Scientist: The target is the bacterial ribonuclease VapC: MNVVLDANFIVAAITPNPFREAAEKMLEFWQNEKTNLHAPELARYEVANALTRSISAGLWGQESLEEFCNEIAFLPITYHPIVGEEARIVEIALSLSRRSAYDAAYLALAESLKAELWTLDGPLYRNAIGCGFNLRLLERS

The starting binder is a nanobody, numbered sequentially along its chain: EVQLVESGGGLVQAGESLRLSCAASGSTSDIFKMGWYRQPPGKQREGVAAIGKYGYLYYAESVKGRFAISKANAKNTVYLQMNSLRPEDTAVYYCKVEEGDDLYWGQGTQVTVSS

Modelled complex:
């Protein structure tokens, strides 16, 4: 069984935040079910960007960066290049009436793996579920 | 305040086993994660294995299948069983405990694996 993780899920799993317990409970559940965790390679950049924005905004000091990076390395995520998926990514983005393809990359990967996409992004969830995509919204415990 | 007592390090030959332990005491009511990090000679500290509050087991890829982490909840003690040790596992091993929003580190225990 496979799941795809949005970058915001990954960040929630490794930083102090209100969703961290919910994210860890899902990780434990998937480990017990022997579910494999996946993300597009894009997720690495998006996680780095989220940490950059949070540190620049003063949420954490730069001394926390080494700890967050170590925690990311602990997660058993298989990262996928987008090679061969470019056309499908564009098609998905257009079907969601989006001007950019970043979220569509996650949905394309989930489709190719016959997996659910897990996200904390409510607007993405509502748009994509209405278009028939397979995804779940992580909620606080 | 959390105090950590580490034990179990030493010198062994490649292929042998060691078991590390780390007992946490003091303000332990809100432990979120307990585990082990290591610092090889001349390298940055890296995660080895951890166990989360809800039982999620974290392992570095380099130790999967050889190391096993476990926890005795009644004692707030985490154990690292290290099997099939390799010279590359030579490092100072540090216990880390996350309690509330605070991180606590042990003093470290040397593990040396000779060929």
């Amino acid at each position: 069984m496979n799941v795809v993780l949005d970058a915001n899920f990954i960040v929630a799993a490794i930083t102090p935040n209100p969703f961290r317990e919910a994210a860890e409970k899902m990780l434990e559940f998937w480990q017990n079910e022997k579910t494999n965790l996946h993300a597009p390679e894009l997720a690495r950049y998006e996680v780095a960007n989220a940490l950059t924005r949070s540190i620049s905004a003063g949420l954490w000091g730069q001394e926390s960066l080494e700890e967050f990076c170590n925690e990311i390395a602990f997660l058993p995520i298989t990262y996928h290049p987008i090679v061969g998926e470019e056309a499908r990514i564009v098609e998905i983005a257009l079907s969601l009436s989006r001007r950019s393809a970043y979220d569509a990359a996650y949905l394309a990967l989930a489709e190719s793996l016959k997996a659910e996409l897990w996200t904390l992004d409510g607007p993405l969830y509502r748009n994509a579920i209405g278009c028939g995509f397979n995804l779940r919204l992580l909620e606080r415990s | 305040e959390v105090q950590l007592v580490e034990s179990g390090g030493g010198l062994v030959q490649a292929g042998e086993s060691l078991r590390l332990s780390c007992a946490a005491s003091g303000s332990t009511s809100d432990i979120f994660k307990m585990g082990w990090y290591r610092q090889p000679p001349g390298k940055q500290r890296e995660g080895v294995a951890a166990i989360g509050k809800y039982g999620y087991l974290y392992y570095a890829e380099s130790v999967k299948g050889r190391f096993a982490i476990s926890k005795a909840n009644a004692k707030n003690t985490v154990y690292l069983q290290m099997n099939s040790l390799r010279p590359e596992d030579t490092a100072v091993y540090y216990c880390k405990v996350e309690e509330g929003d605070d991180l606590y580190w042990g003093q470290g225990t040397q593990v040396t694996v000779s060929s």

Where do they meet?

Colleague: On a mostly helical, acidic face of the target. Binder CDR1 and CDR2 cover the stretch from target R20 to Q31, with CDR2 also reaching F74, while CDR3 and the framework meet E67, N70 and E71. All structures and binding effects here are computed, not measured.

Scientist: Take Y56Q+E98Q. In CDR2, Y56 packs against target L27, E28 and Q31; in CDR3, E98 forms a salt bridge with target R20. Better or worse than the start?

Colleague: Far worse, by prediction, with no reliable binding pose. Losing an aromatic surface or a charge pair could each do harm, and this mutant cannot separate them.

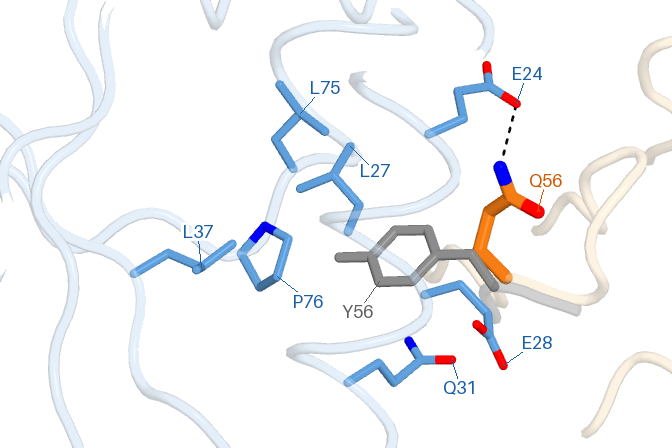
Y56Q near target L27, E28 and Q31, with the old side chain gray, the new one orange and target residues blue. The close-ups each come from a single predicted structure, whose polar contacts are dashed; the text counts only contacts that most of the models share.

Scientist: Next is Y58T+L103N. CDR2's Y58 hydrogen-bonds to target E24 and rests on F74, and CDR3's L103 lies against target E67. Would you expect a looser hold?

Colleague: Yes, the modelled hold loosens. T58 still touches F74 but loses the bond to E24. Binder N103 and W105 both hydrogen-bond to E67, while binder K96 loses its salt bridge there. The new bonds apparently fail to repay those losses.

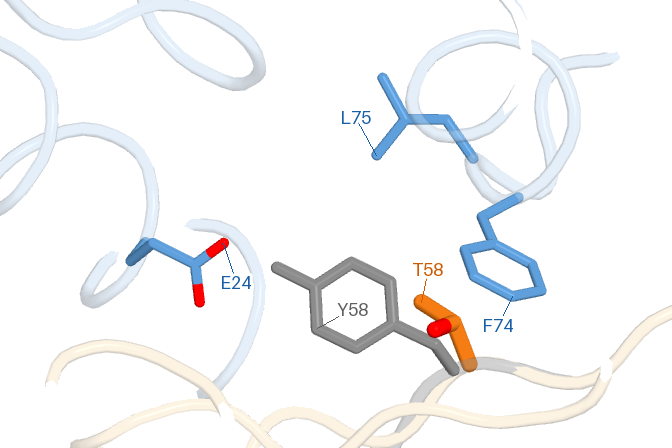
Y58T beside target E24 and F74.

Scientist: F32, in CDR1, packs against target R20, E21 and E24, and G52, in CDR2, only grazes E24. Does F32D+G52N stick better?

Colleague: No, predicted binding is much worse, and no convincing complex forms. Aspartate would put negative charge beside the target's glutamates, and asparagine may crowd the spot glycine occupies. Either could be responsible.

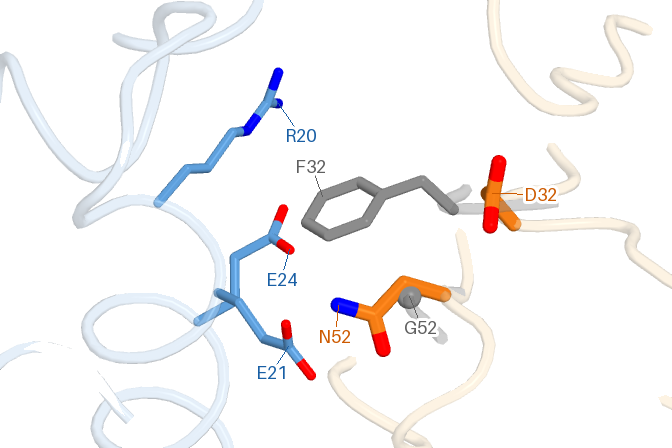
F32D+G52N near target R20, E21 and E24.

Scientist: In CDR2, Y54 hydrogen-bonds to target E21 and packs on E21 and K25, while the L57 backbone bonds to target Q31. How does Y54K+L57S compare?

Colleague: It is predicted to bind far more weakly, without a dependable pose. Serine retains the backbone groups, so I suspect the lost tyrosine, though the mutations are not isolated.

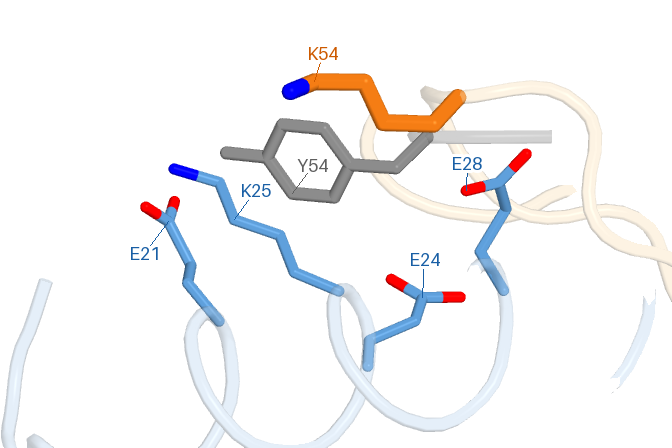
Y54K laid onto the incumbent's pose, near target E21, E24, K25 and E28.

Scientist: CDR1's K33 pairs with target E71, although it sits near the like-charged R20. L57 has that backbone bond to Q31. Is K33N+L57T better, worse or a tie?

Colleague: Much worse in the model, which cannot place it with confidence. Giving up the salt bridge may outweigh any relief from repulsion, but threonine could also disturb CDR2.

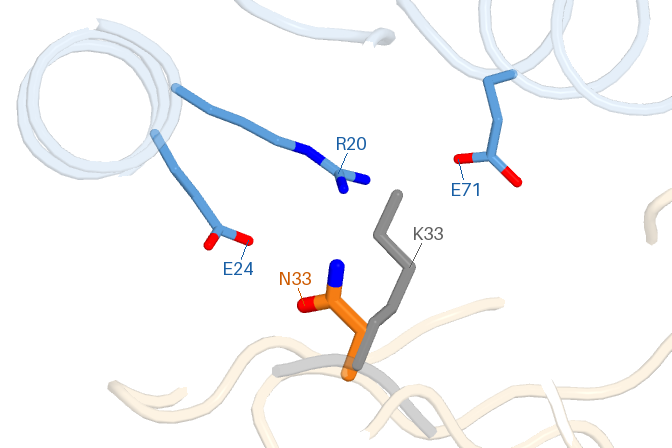
K33N laid onto the incumbent's pose, near target R20, E24 and E71.

Scientist: Would F32P, replacing the ring that lies on target R20, E21 and E24, bind better or worse?

Colleague: The prediction is far worse, with no trustworthy pose. Proline covers less surface and restricts the backbone, so it probably costs both packing and the shape of CDR1.

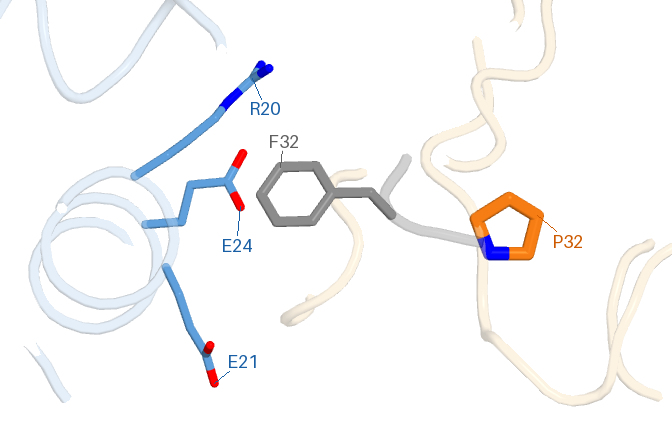
F32P beside target R20, E21 and E24.

Scientist: Y56R replaces the tyrosine against target L27, E28 and Q31. Does that loosen the hold?

Colleague: No, the predicted hold tightens, and this becomes the incumbent. R56 still packs on L27 and E28 and adds a salt bridge to E24. Its long stem can plausibly stand in for the ring while its charge suits the acidic helix. Elsewhere, binder R45 gains a salt bridge to target E66, and binder K53 and Y54 gain packing on E21 and E28, respectively.

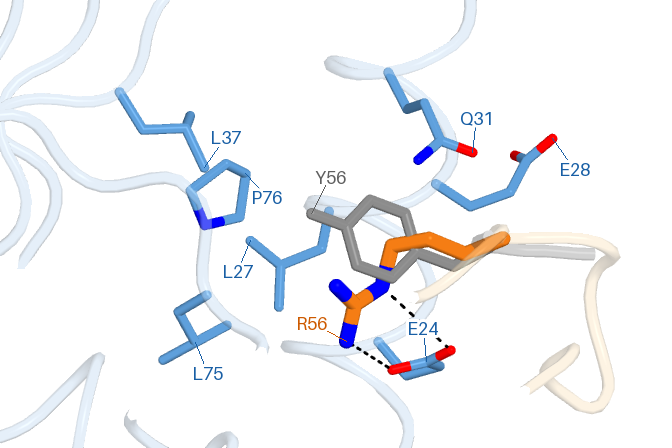
Y56R among target E24, L27, E28 and Q31.

Scientist: With R56 in place, Y54 hydrogen-bonds to target E21 and packs on E21, E24, K25 and E28. Does Y54D improve binding?

Colleague: No, computed binding falls sharply, and the pose becomes uncertain. A short acid likely cannot replace the ring's broad contact, and the surrounding glutamates would repel it.

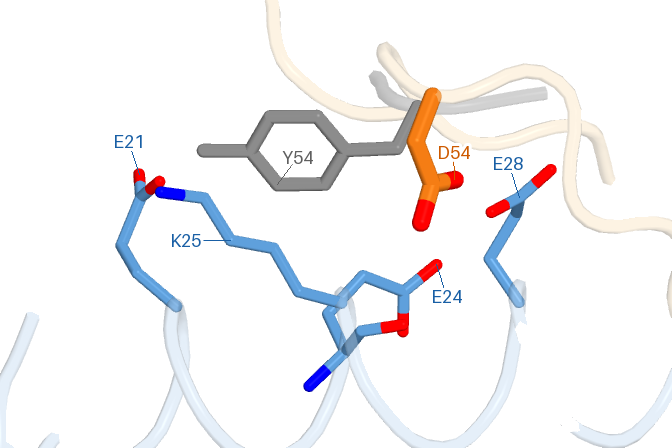
Y54D laid onto the incumbent's pose, near target E21, E24, K25 and E28.

Scientist: G52 hardly touches target E24, whereas Y58 hydrogen-bonds to it and packs on F74. Describe how G52F+Y58F binds.

Colleague: More weakly than the incumbent, the model says. F52 packs on E24 and F74, F58 stays on F74, and binder K33 gains a salt bridge to E67. But the hydrogen bond to E24 goes, as it does with T58. That points to the hydroxyl, although both mutants carry a second mutation.

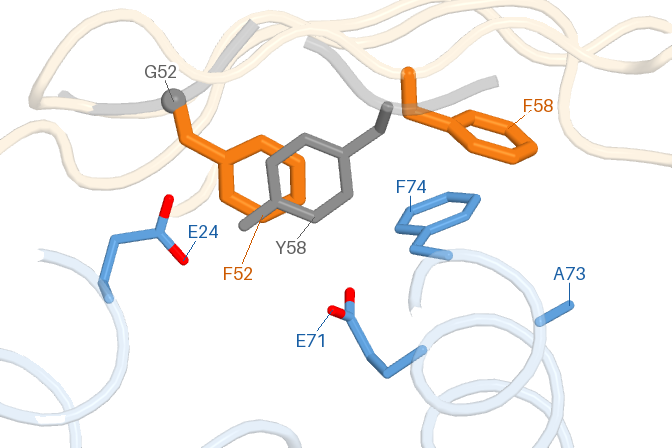
G52F+Y58F near target E24, E71 and F74.

Scientist: F32Y adds a hydroxyl to the ring on target R20, E21 and E24. Better, worse or tie?

Colleague: Worse by a wide predicted margin. Y32 keeps R20 and E24, but both it and binder K53 stop packing on E21. Perhaps the hydroxyl does not fit, though these small contact changes hardly explain so large a drop.

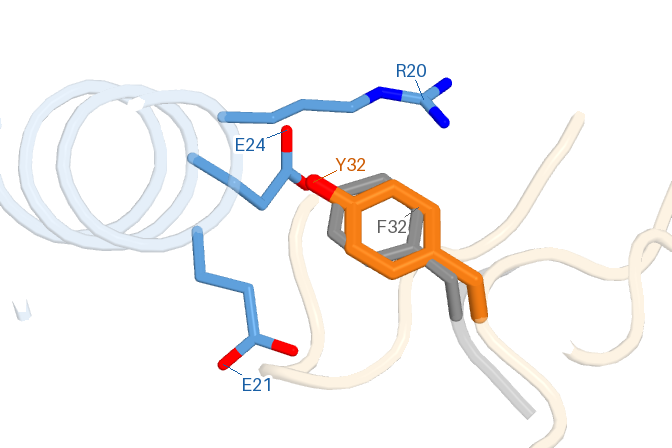
F32Y beside target R20, E21 and E24.

Scientist: F32I+Y59W changes that same ring, plus a CDR2 tyrosine that just brushes target F74. Better or worse than the incumbent?

Colleague: It is expected to be far worse, and no credible pose emerges. A branched side chain may not reproduce phenylalanine's flat contact, consistent with the other replacements at 32. The bulky tryptophan could also contribute.

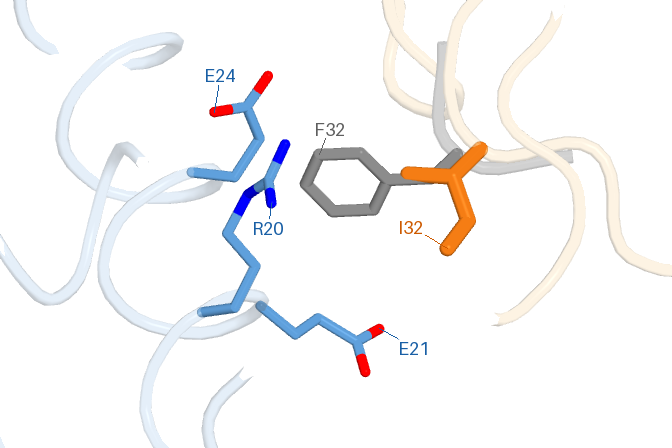
F32I beside target R20, E21 and E24.

Scientist: Y54 spans target E21, E24, K25 and E28, and the L57 backbone holds Q31. Would Y54I+L57F loosen things?

Colleague: Yes, greatly in the prediction, leaving no well-defined complex. Isoleucine lacks both the ring and the hydroxyl that bonds to E21. That fits the other results at 54, but F57 may share the blame.

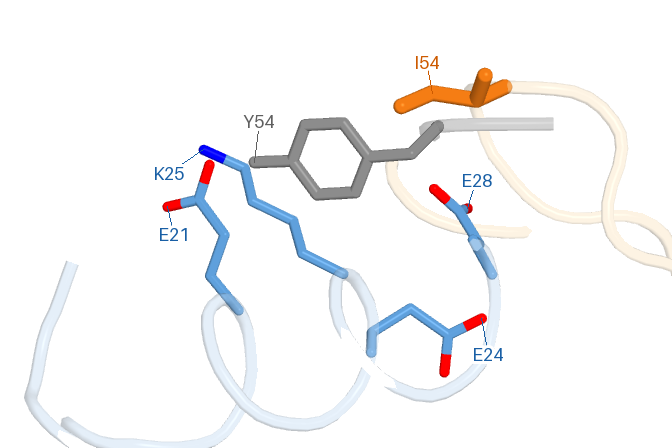
Y54I near target E21, E24, K25 and E28.

Scientist: R56 pairs with target E24 and packs on L27 and E28. E98 pairs with target R20 but lies near the like-charged E67. Does R56Y+E98F stick better?

Colleague: No, modelled binding is far worse. Y56 packs on L27, E28, Q31 and P76, and F98 on E67 and E71, but the salt bridges they replace are gone, as is binder F32's packing on E24. Reverting 56 gives back the earlier gain, and the size of the drop suggests that losing E98 costs something too.

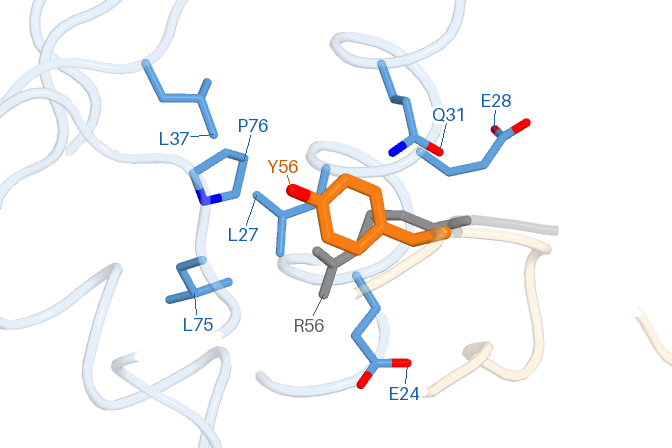
R56Y among target E24, L27, E28, Q31 and P76.

Scientist: Y59 is barely in contact with target F74, and L103 packs on target E67. How does Y59F+L103R bind?

Colleague: More tightly, by prediction, so it becomes the incumbent. R103 keeps the packing and adds a salt bridge to E67, despite approaching R20. Binder Y58 gains packing on E24, while K96 loses its bridge to E71. F59 remains peripheral, making arginine the likelier cause, though neither mutation appears alone.

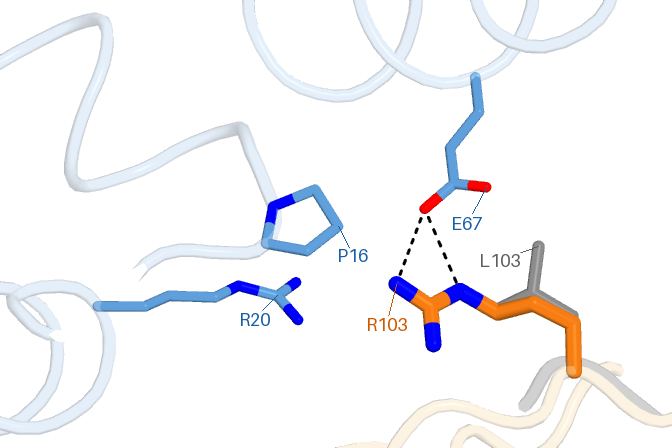
L103R near target P16, R20 and E67.

Scientist: K33R changes the lysine that pairs with target E71 near R20. Better, worse or tie?

Colleague: Far worse, as computed. R33 has the same salt bridge and the same like-charged neighbour, and binder Y58 loses its packing on E24. The larger head group may fit poorly, but the contacts leave the size of the loss unexplained.

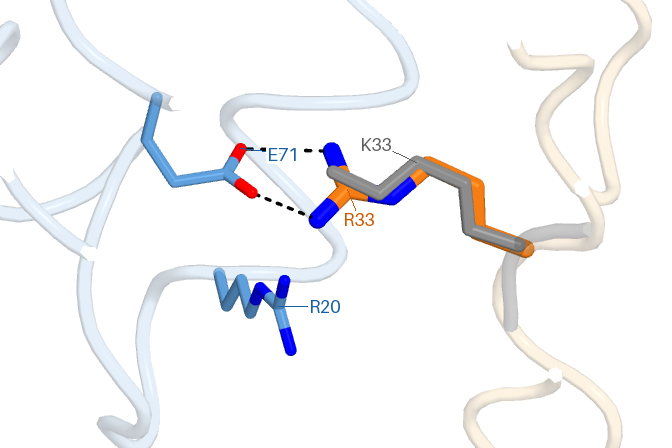
K33R beside target R20 and E71.

Scientist: Which design is best overall?

Colleague: Y56R+Y59F+L103R, which has a confidently modelled interface and is predicted to bind far better than the start: EVQLVESGGGLVQAGESLRLSCAASGSTSDIFKMGWYRQPPGKQREGVAAIGKYGRLYFAESVKGRFAISKANAKNTVYLQMNSLRPEDTAVYYCKVEEGDDRYWGQGTQVTVSS

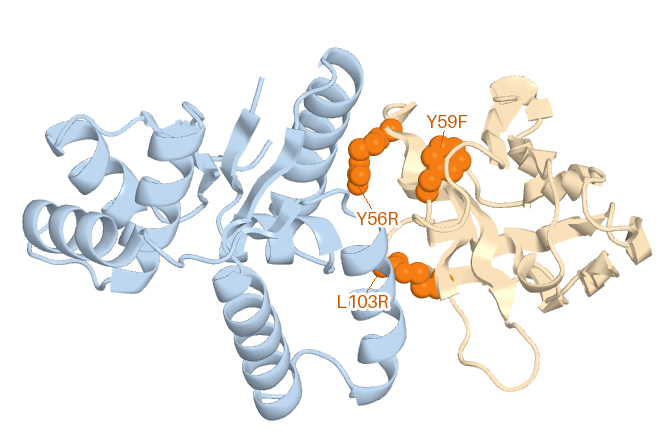
The whole final complex, with the target pale blue, the binder pale orange and the side chains that differ from the start as orange spheres.

Scientist: So what does this target want from a binder?

Colleague: The predictions favor long, positive side chains that both pack and pair with its glutamates: arginine at binder 56 for target E24, and probably at 103 for E67. They also favor keeping K33 opposite E71 and, less certainly, E98 opposite R20. Binder K53 and K96 supply further salt bridges, to E21 and E67.

Aromatic rings carry much of the rest: phenylalanine at 32 over target R20 and E24, tyrosine at 54 bonding to E21, and probably tyrosine at 58 linking E24 and F74.

The models argue against acids facing the E21 to E28 stretch, and against trading salt bridges for extra packing. Even conservative swaps need care, since F32Y and K33R each bring a large predicted loss.